Biochemist: The target is a SnoaL-like domain-containing protein from Actinomycetes, possibly a single domain of it: MTAQTRETVQAYHRARFDGDVTAAAAELAGTFTFRSPLIESADTRGHLDGLAAFVGIVTGVDLISELYGETEATLVYDVHTATPVGTQHTAEHFRLRDGKIEAITLIFDATRWHPLMAAVQR

The starting binder is a nanobody: QLQLVESGGGLVQAGGSLRLSCTASGSSIGMGWFRQGPGKEREFVASIWWIGGHTYYADSVKGRFTISRDNAKNTLYLQMNSLKSEDTAVYYCAALYFDSVGRLLRHWGKGTRVTVSS

Backbone model:
């Protein structure tokens, strides 16, 4: 059970940062939900579209910590971006059901994202 | 919605230069250039962000390529100098924006082909 949780979460993490959104999607449950400091709630399709765009501007990822339970996991990592945000220090919590990820919560300081979001040019 | 039209691609000899243009319409928070070489995945080349006008480059093009924008014409440029055969690719303009629910999204242009011959 903990080994299954680890395998699912590791497969998802590798696939998304390799840019393989299809492989990442295979690890998500049909009832999947996502939230972050920027996104109150997203379903599978909403999340995967944003993930594809975000990964395109990622220049590196340093995994810091991995903790696995029977039906949950937490990853802590630094994401380096080609943006004024720079490096995002991220904790990511996973809840699993039947060997699939049914919920992701991202935790990071959104302070640097807010000015970027406000600087829209039309 | 967002419309991106690239131009300026072509055939050039190694050591030469090209300037790519991308005419944009619609809202964004930044823009970038990506490229896809033969048999390769699309990769990041350069980005420019409206807050502060900050620019970022892939290591493989630093010192050779310059990204810039003419805000009055809503046109993004990529000046490519000291071109090498490994720069051969289809170059794509992209615009990045946040939707109403906070999701970062991107819109691609159709691409312009750059071929660098030895």
């Amino acid at each position: 059970m903990t080994a299954q949780t680890r395998e699912t979460v590791q497969a998802y993490h590798r696939a998304r940062f390799d840019g393989d959104v299809t492989a990442a999607a295979a690890e998500l449950a049909g009832t999947f939900t996502f939230r972050s400091p920027l996104i109150e709630s997203a379903d599978t399709r909403g999340h995967l579209d944003g993930l594809a765009a975000f990964v395109g501007i990622v220049t590196g990822v340093d995994l810091i910590s991995e903790l696995y339970g029977e039906t949950e996991a937490t990853l802590v990592y630094d994401v380096h971006t080609a943006t004024p945000v720079g490096t995002q220090h991220t904790a990511e919590h996973f809840r699993l059901r039947d060997g699939k990820i049914e919920a992701i919560t991202l935790i990071f300081d959104a302070t640097r994202w807010h000015p970027l979001m406000a600087a829209v040019q039309r | 919605q967002l419309q991106l039209v690239e131009s300026g691609g072509g055939l050039v000899q190694a050591g030469g230069s090209l300037r790519l243009s991308c005419t944009a319409s619609g809202s964004s928070i930044g823009m970038g250039w990506f490229r896809q070489g033969p048999g390769k995945e699309r990769e990041f080349v350069a980005s420019i962000w409206w807050i502060g006008g900050h620019t970022y480059y892939a290591d493989s093009v630093k010192g050779r390529f310059t990204i810039s924008r003419d805000n009055a014409k809503n046109t993004l440029y990529l000046q490519m100098n000291s071109l090498k055969s490994e720069d051969t690719a289809v170059y794509y303009c992209a615009a990045l924006y946040f939707d109403s629910v906070g999701r970062l999204l991107r819109h691609w242009g159709k691409g312009t082909r750059v071929t660098v011959s030895s």

Where do they meet?

Structural biologist: Numbering each chain sequentially, without an antibody scheme, the target site spans loop residues L38 and I39, helical residues between R45 and I57, the A82–P84 loop, and the helix and tail from W113 onward. All structures and outcomes here are predictions, untested by experiment.

Biochemist: Call the best design so far the parent sequence. Does the G102→N/R103→L mutant bind less or more avidly than it?

Structural biologist: Far less avidly, by prediction. Binder G102 only grazes the target, but R103 lies against target I39, G46 and G50 and hydrogen-bonds to the G46 backbone. Leucine's side chain cannot make that bond, though the mutant has no reliable pose and neither replacement can be blamed alone.

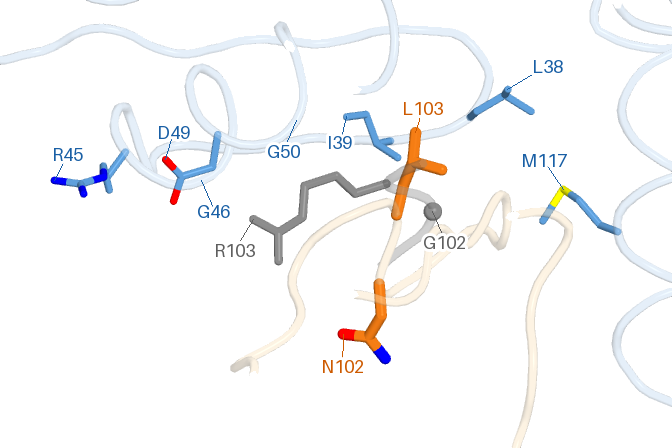
G102→N/R103→L, with old side chains gray, new ones orange, and target residues, including I39, G46 and G50, blue. Dashes in these pictures mark polar contacts in a single prediction; the text goes by what most predictions agree on, which may be fewer bonds.

Biochemist: Briefly: F98→L and binding?

Structural biologist: Greatly impairs it, in the model. Binder F98 rests against target W113 and M117, and with leucine the nanobody cannot be placed confidently. That patch probably suits a broad aromatic ring.

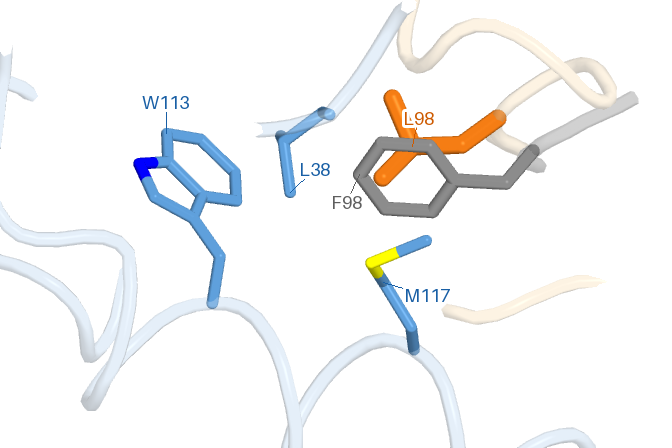
F98→L laid onto the parent's pose, near target L38, W113 and M117.

Biochemist: Does H54→S leave the target bound more firmly?

Structural biologist: Yes, more firmly, as modelled, so it enters the parent sequence. Binder H54 sits against target P84, which serine hardly reaches. A smaller residue may ease crowding, but no new contact explains the gain.

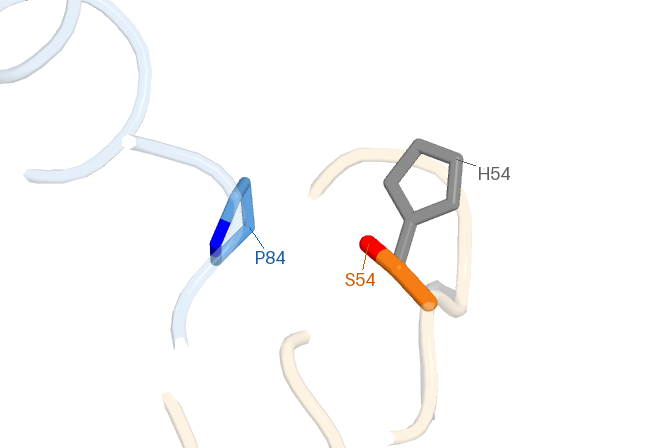
H54→S beside target P84.

Biochemist: Following W50→L, how does the binder compare with the parent sequence?

Structural biologist: It is predicted to bind far worse. Binder W50 leans on target Q121, and the mutant yields no trustworthy pose. Tryptophan's wide face may support the target's tail in a way leucine cannot.

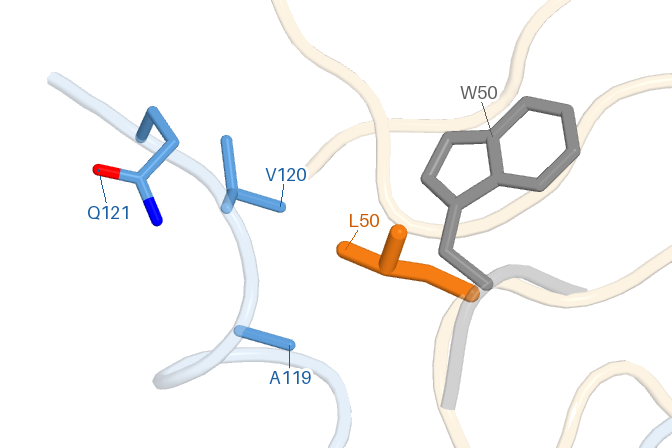
W50→L near target A119, V120 and Q121.

Biochemist: Does V101→G/R106→N bind less or more avidly?

Structural biologist: More avidly, the prediction says, and both replacements carry forward. Binder position 101 skims target L38 and I39 either way. Binder N106 keeps arginine's contact with target A53 but loses its hydrogen bond to the A52 backbone. These contacts don't explain the gain, and neither replacement earns sole credit.

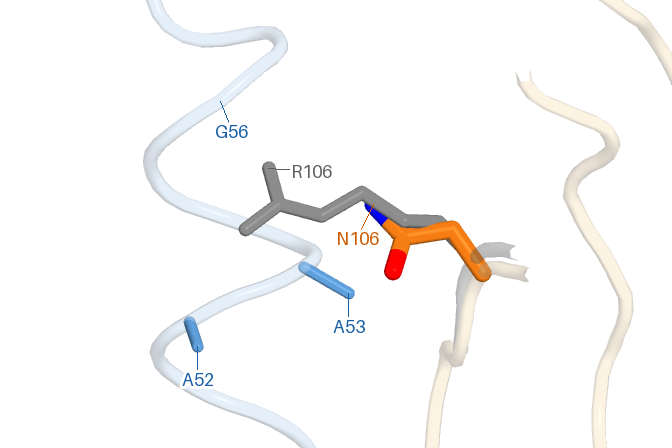
R106→N near target A52, A53 and G56.

Biochemist: What does S47→D do to binding?

Structural biologist: Severely impairs it, by prediction. Binder S47 hydrogen-bonds to the backbone of target A82; with aspartate, no dependable pose emerges. A carboxylate probably cannot stand in for the hydroxyl, and its charge would be costly to bury.

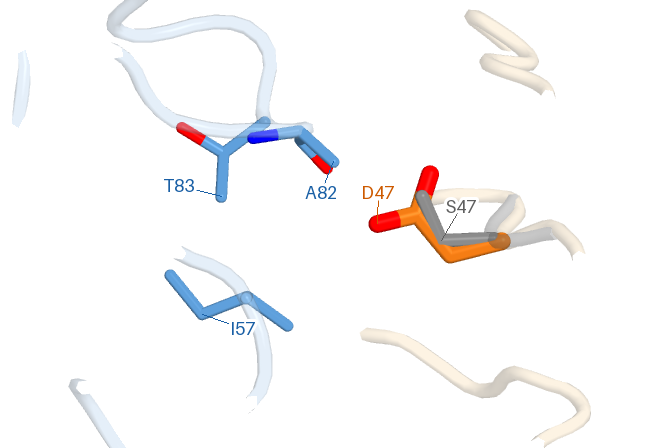
S47→D laid onto the parent's pose, near target I57, A82 and T83.

Biochemist: Is the target held more firmly with W49→F/R103→Q?

Structural biologist: No, less firmly, as computed. Binder F49 still touches target T83, P84 and L116, but loses tryptophan's packing and hydrogen bond with A82. In the current parent sequence, R103 forms a salt bridge with target D49; glutamine loses that while keeping the bond to target G46. Binder I29 also leaves target M117 and V120. Either replacement could be responsible.

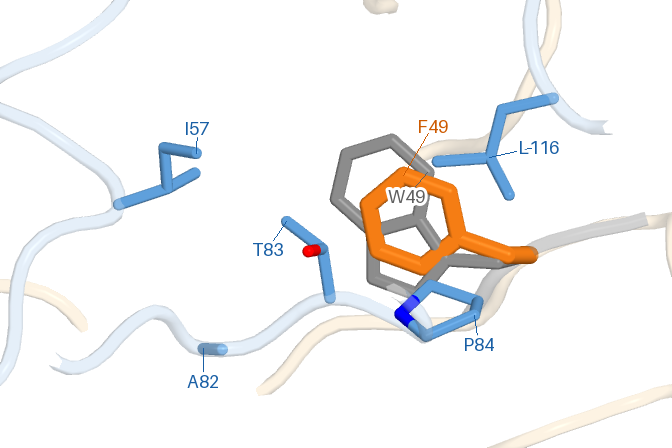
W49→F among target A82, T83, P84 and L116.

Biochemist: How does R103→K compare with the parent sequence?

Structural biologist: Its predicted binding is far worse. Lysine keeps the contacts with target I39 and G46, hydrogen bond included, and adds G50, yet misses the D49 salt bridge. Target I57 also trades binder L104 for W49. Positive charge alone seems insufficient; arginine's forked tip may be needed to reach both polar partners.

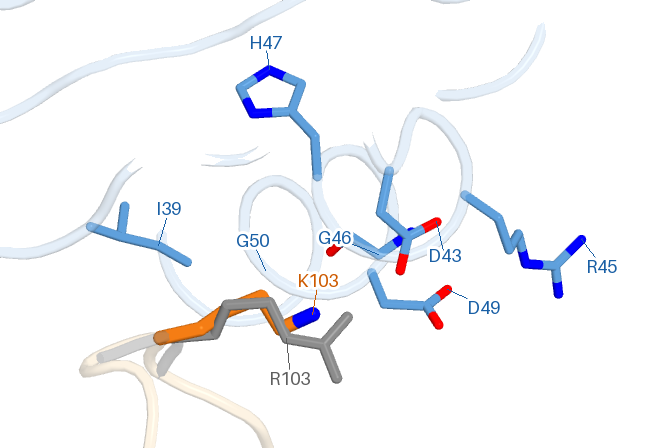
R103→K near target I39, G46, D49 and G50.

Biochemist: Less or more avid binding with G102→Y?

Structural biologist: Much less avid, in the model. Glycine brushes target L38 and I39, whereas tyrosine reaches target M117, which loses its contact with binder I29. The ring may disturb existing packing, or the binder's loop may need glycine's flexibility.

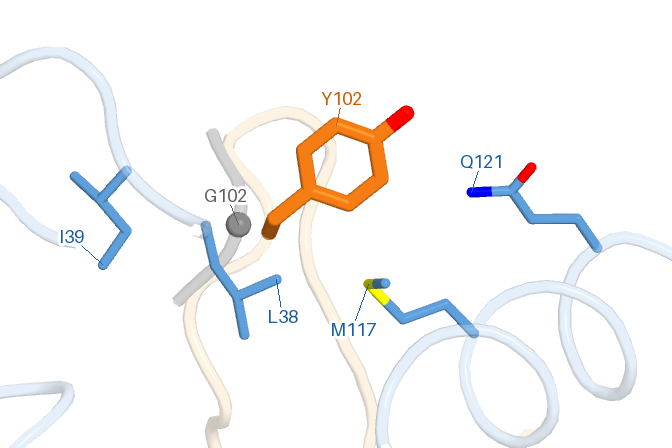
G102→Y near target L38, I39 and M117.

Biochemist: Briefly: F98→R?

Structural biologist: It sharply impairs predicted binding. Arginine touches target M117 and hydrogen-bonds to its backbone, but abandons W113. Binder I29, W49 and L104 lose target V120, A82 and F54, respectively. Taken with the leucine mutant, this suggests the aromatic ring matters more than an added hydrogen bond.

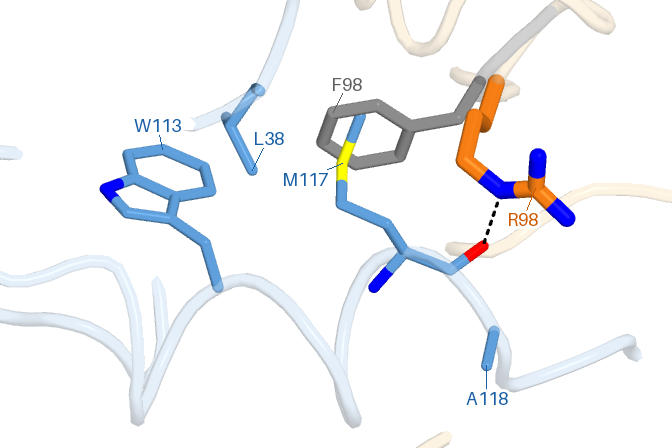
F98→R near target W113 and M117.

Biochemist: Does R103→G/L105→V hold the target more firmly?

Structural biologist: No, far less firmly, by prediction, and the pose is uncertain. Glycine removes the side chain that spans target I39, G46 and D49, while valine shortens another that rests on D49. Losing arginine is a plausible cause, but the pair doesn't isolate it.

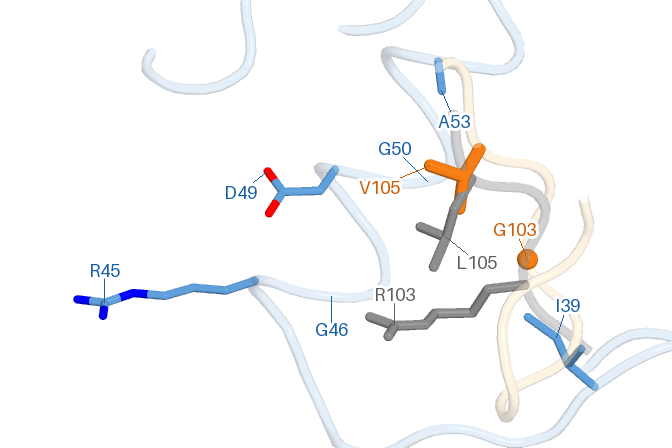
R103→G/L105→V near target I39, G46 and D49.

Biochemist: Following W50→M/Y56→F, how does binding compare?

Structural biologist: It is modelled as worse. Binder M50 makes no lasting contact where tryptophan meets target Q121. Binder F56 still covers target A82 to P84, but lacks the hydroxyl that bonds to the T83 backbone. Binder S28 loses its backbone hydrogen bond with target Q121, binder I29 loses target M117, and target L116 passes from binder W49 to F98. Both replacements may contribute.

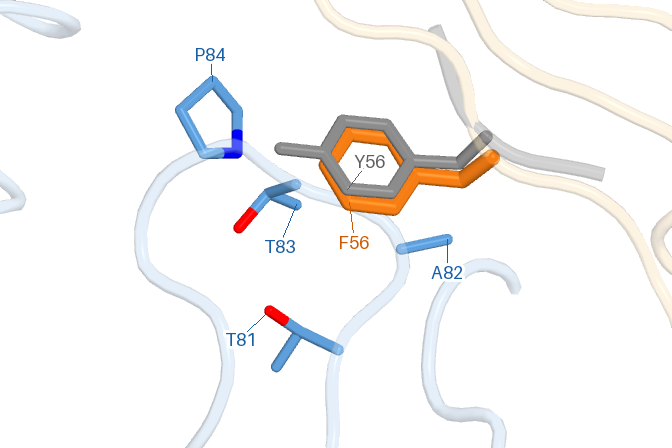
Y56→F beside target A82, T83 and P84.

Biochemist: Does I51→L bind less or more avidly?

Structural biologist: More avidly, as predicted, and it joins the parent sequence. Leucine keeps isoleucine's contacts with target P84, P115 and L116 and adds A119. Branching farther from the backbone apparently fits this nonpolar patch better, even though binder R69 loses its hydrogen bond to target Q121.

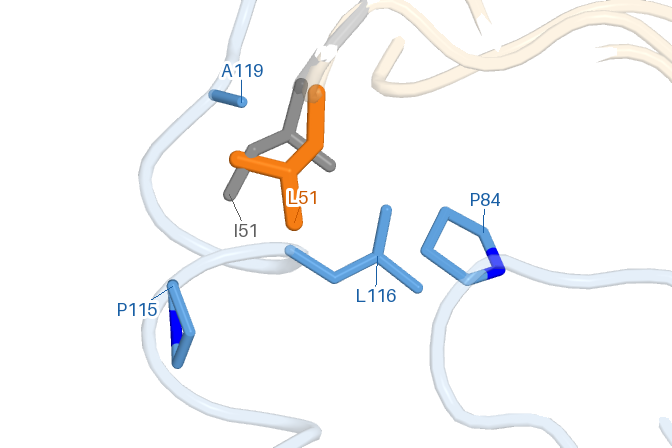
I51→L among target P84, P115, L116 and A119.

Biochemist: G101→A and binding?

Structural biologist: Essentially no predicted effect, so the parent sequence keeps glycine. Both residues only skim target L38 and I39, presumably leaving a methyl group little to add or disturb.

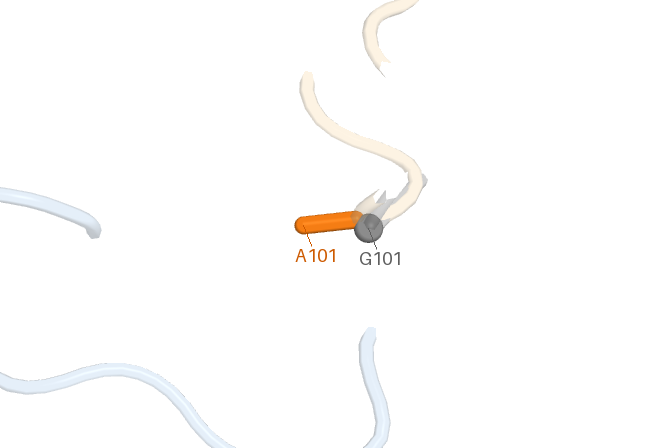
G101→A, with no target residue close enough to draw.

Biochemist: Does W49→Y leave the target more firmly bound?

Structural biologist: No, much less firmly, in the model. Tyrosine keeps the hydrogen bond to target A82 and the packing along that loop, but misses L116. Binder L51 loses target P84, and binder R103 its salt bridge. Tryptophan seems best able to span both A82 and L116 on the target, though why the phenylalanine double mutant suffers less is unclear.

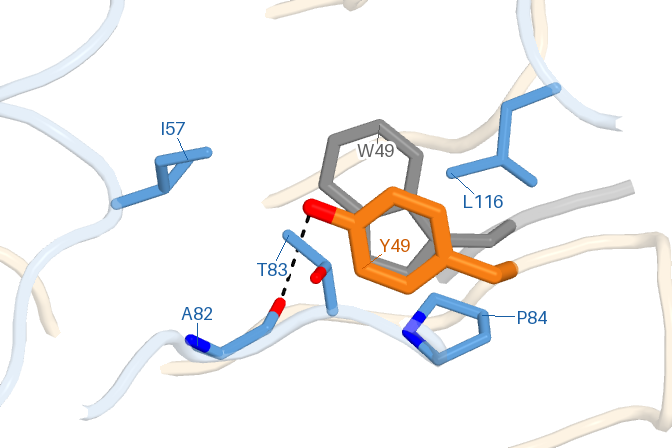
W49→Y among target A82, T83, P84 and L116.

Biochemist: How does L104→Y compare with the parent sequence?

Structural biologist: It is expected to bind far worse. Tyrosine touches target A53, F54 and I57 as leucine does, and binder W49 gains target I57. However, binder R103 loses its salt bridge, and binder L105 and N106 lose target D49 and A53, respectively. The bulkier ring probably pushes its neighbours off the helix.

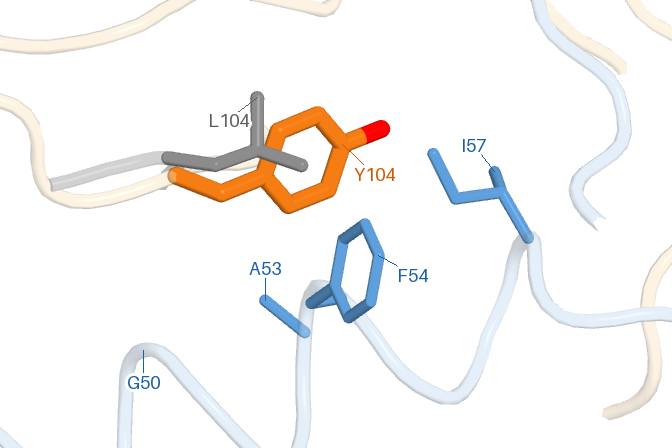
L104→Y against target G50, A53, F54 and I57.

Biochemist: Which design comes out best overall?

Structural biologist: The one carrying H54→S/V101→G/R106→N/I51→L, which has a confidently modelled interface and is predicted to bind far better than the start: QLQLVESGGGLVQAGGSLRLSCTASGSSIGMGWFRQGPGKEREFVASIWWLGGSTYYADSVKGRFTISRDNAKNTLYLQMNSLKSEDTAVYYCAALYFDSGGRLLNHWGKGTRVTVSS

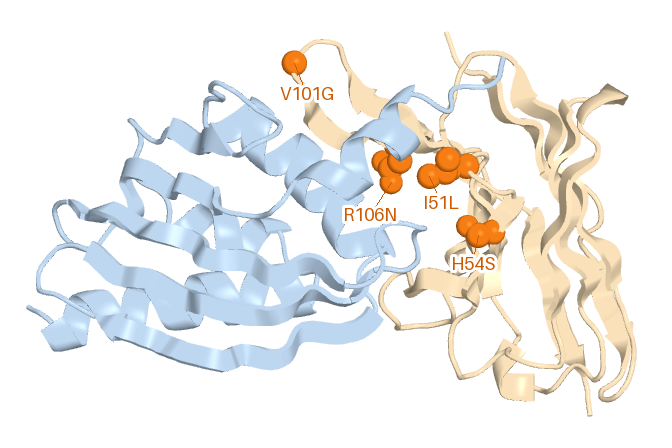
The final complex, target pale blue and binder pale orange, with side chains that differ from the start as orange spheres.

Biochemist: So what does this target want from a binder?

Structural biologist: The predictions favor binder aromatics in specific places: W49 spanning the target's A82 loop and L116, W50 against target Q121, and F98 on target W113 and M117. That loop's backbone takes hydrogen bonds from binder S47, W49 and Y56, though the tyrosine's contribution is never isolated. Along the target helix, they favor arginine at binder 103, reaching target G46 and D49, and leucine at binder 104. Leucine also suits binder 51, serine suits 54, and glycine or alanine at 101 works alongside asparagine at 106.

They argue against a negative charge at binder 47, bulky rings at 102 or 104, and giving up the rings at 50 or 98. Even conservative replacements, lysine at 103 or tyrosine at 49, carry a large predicted cost.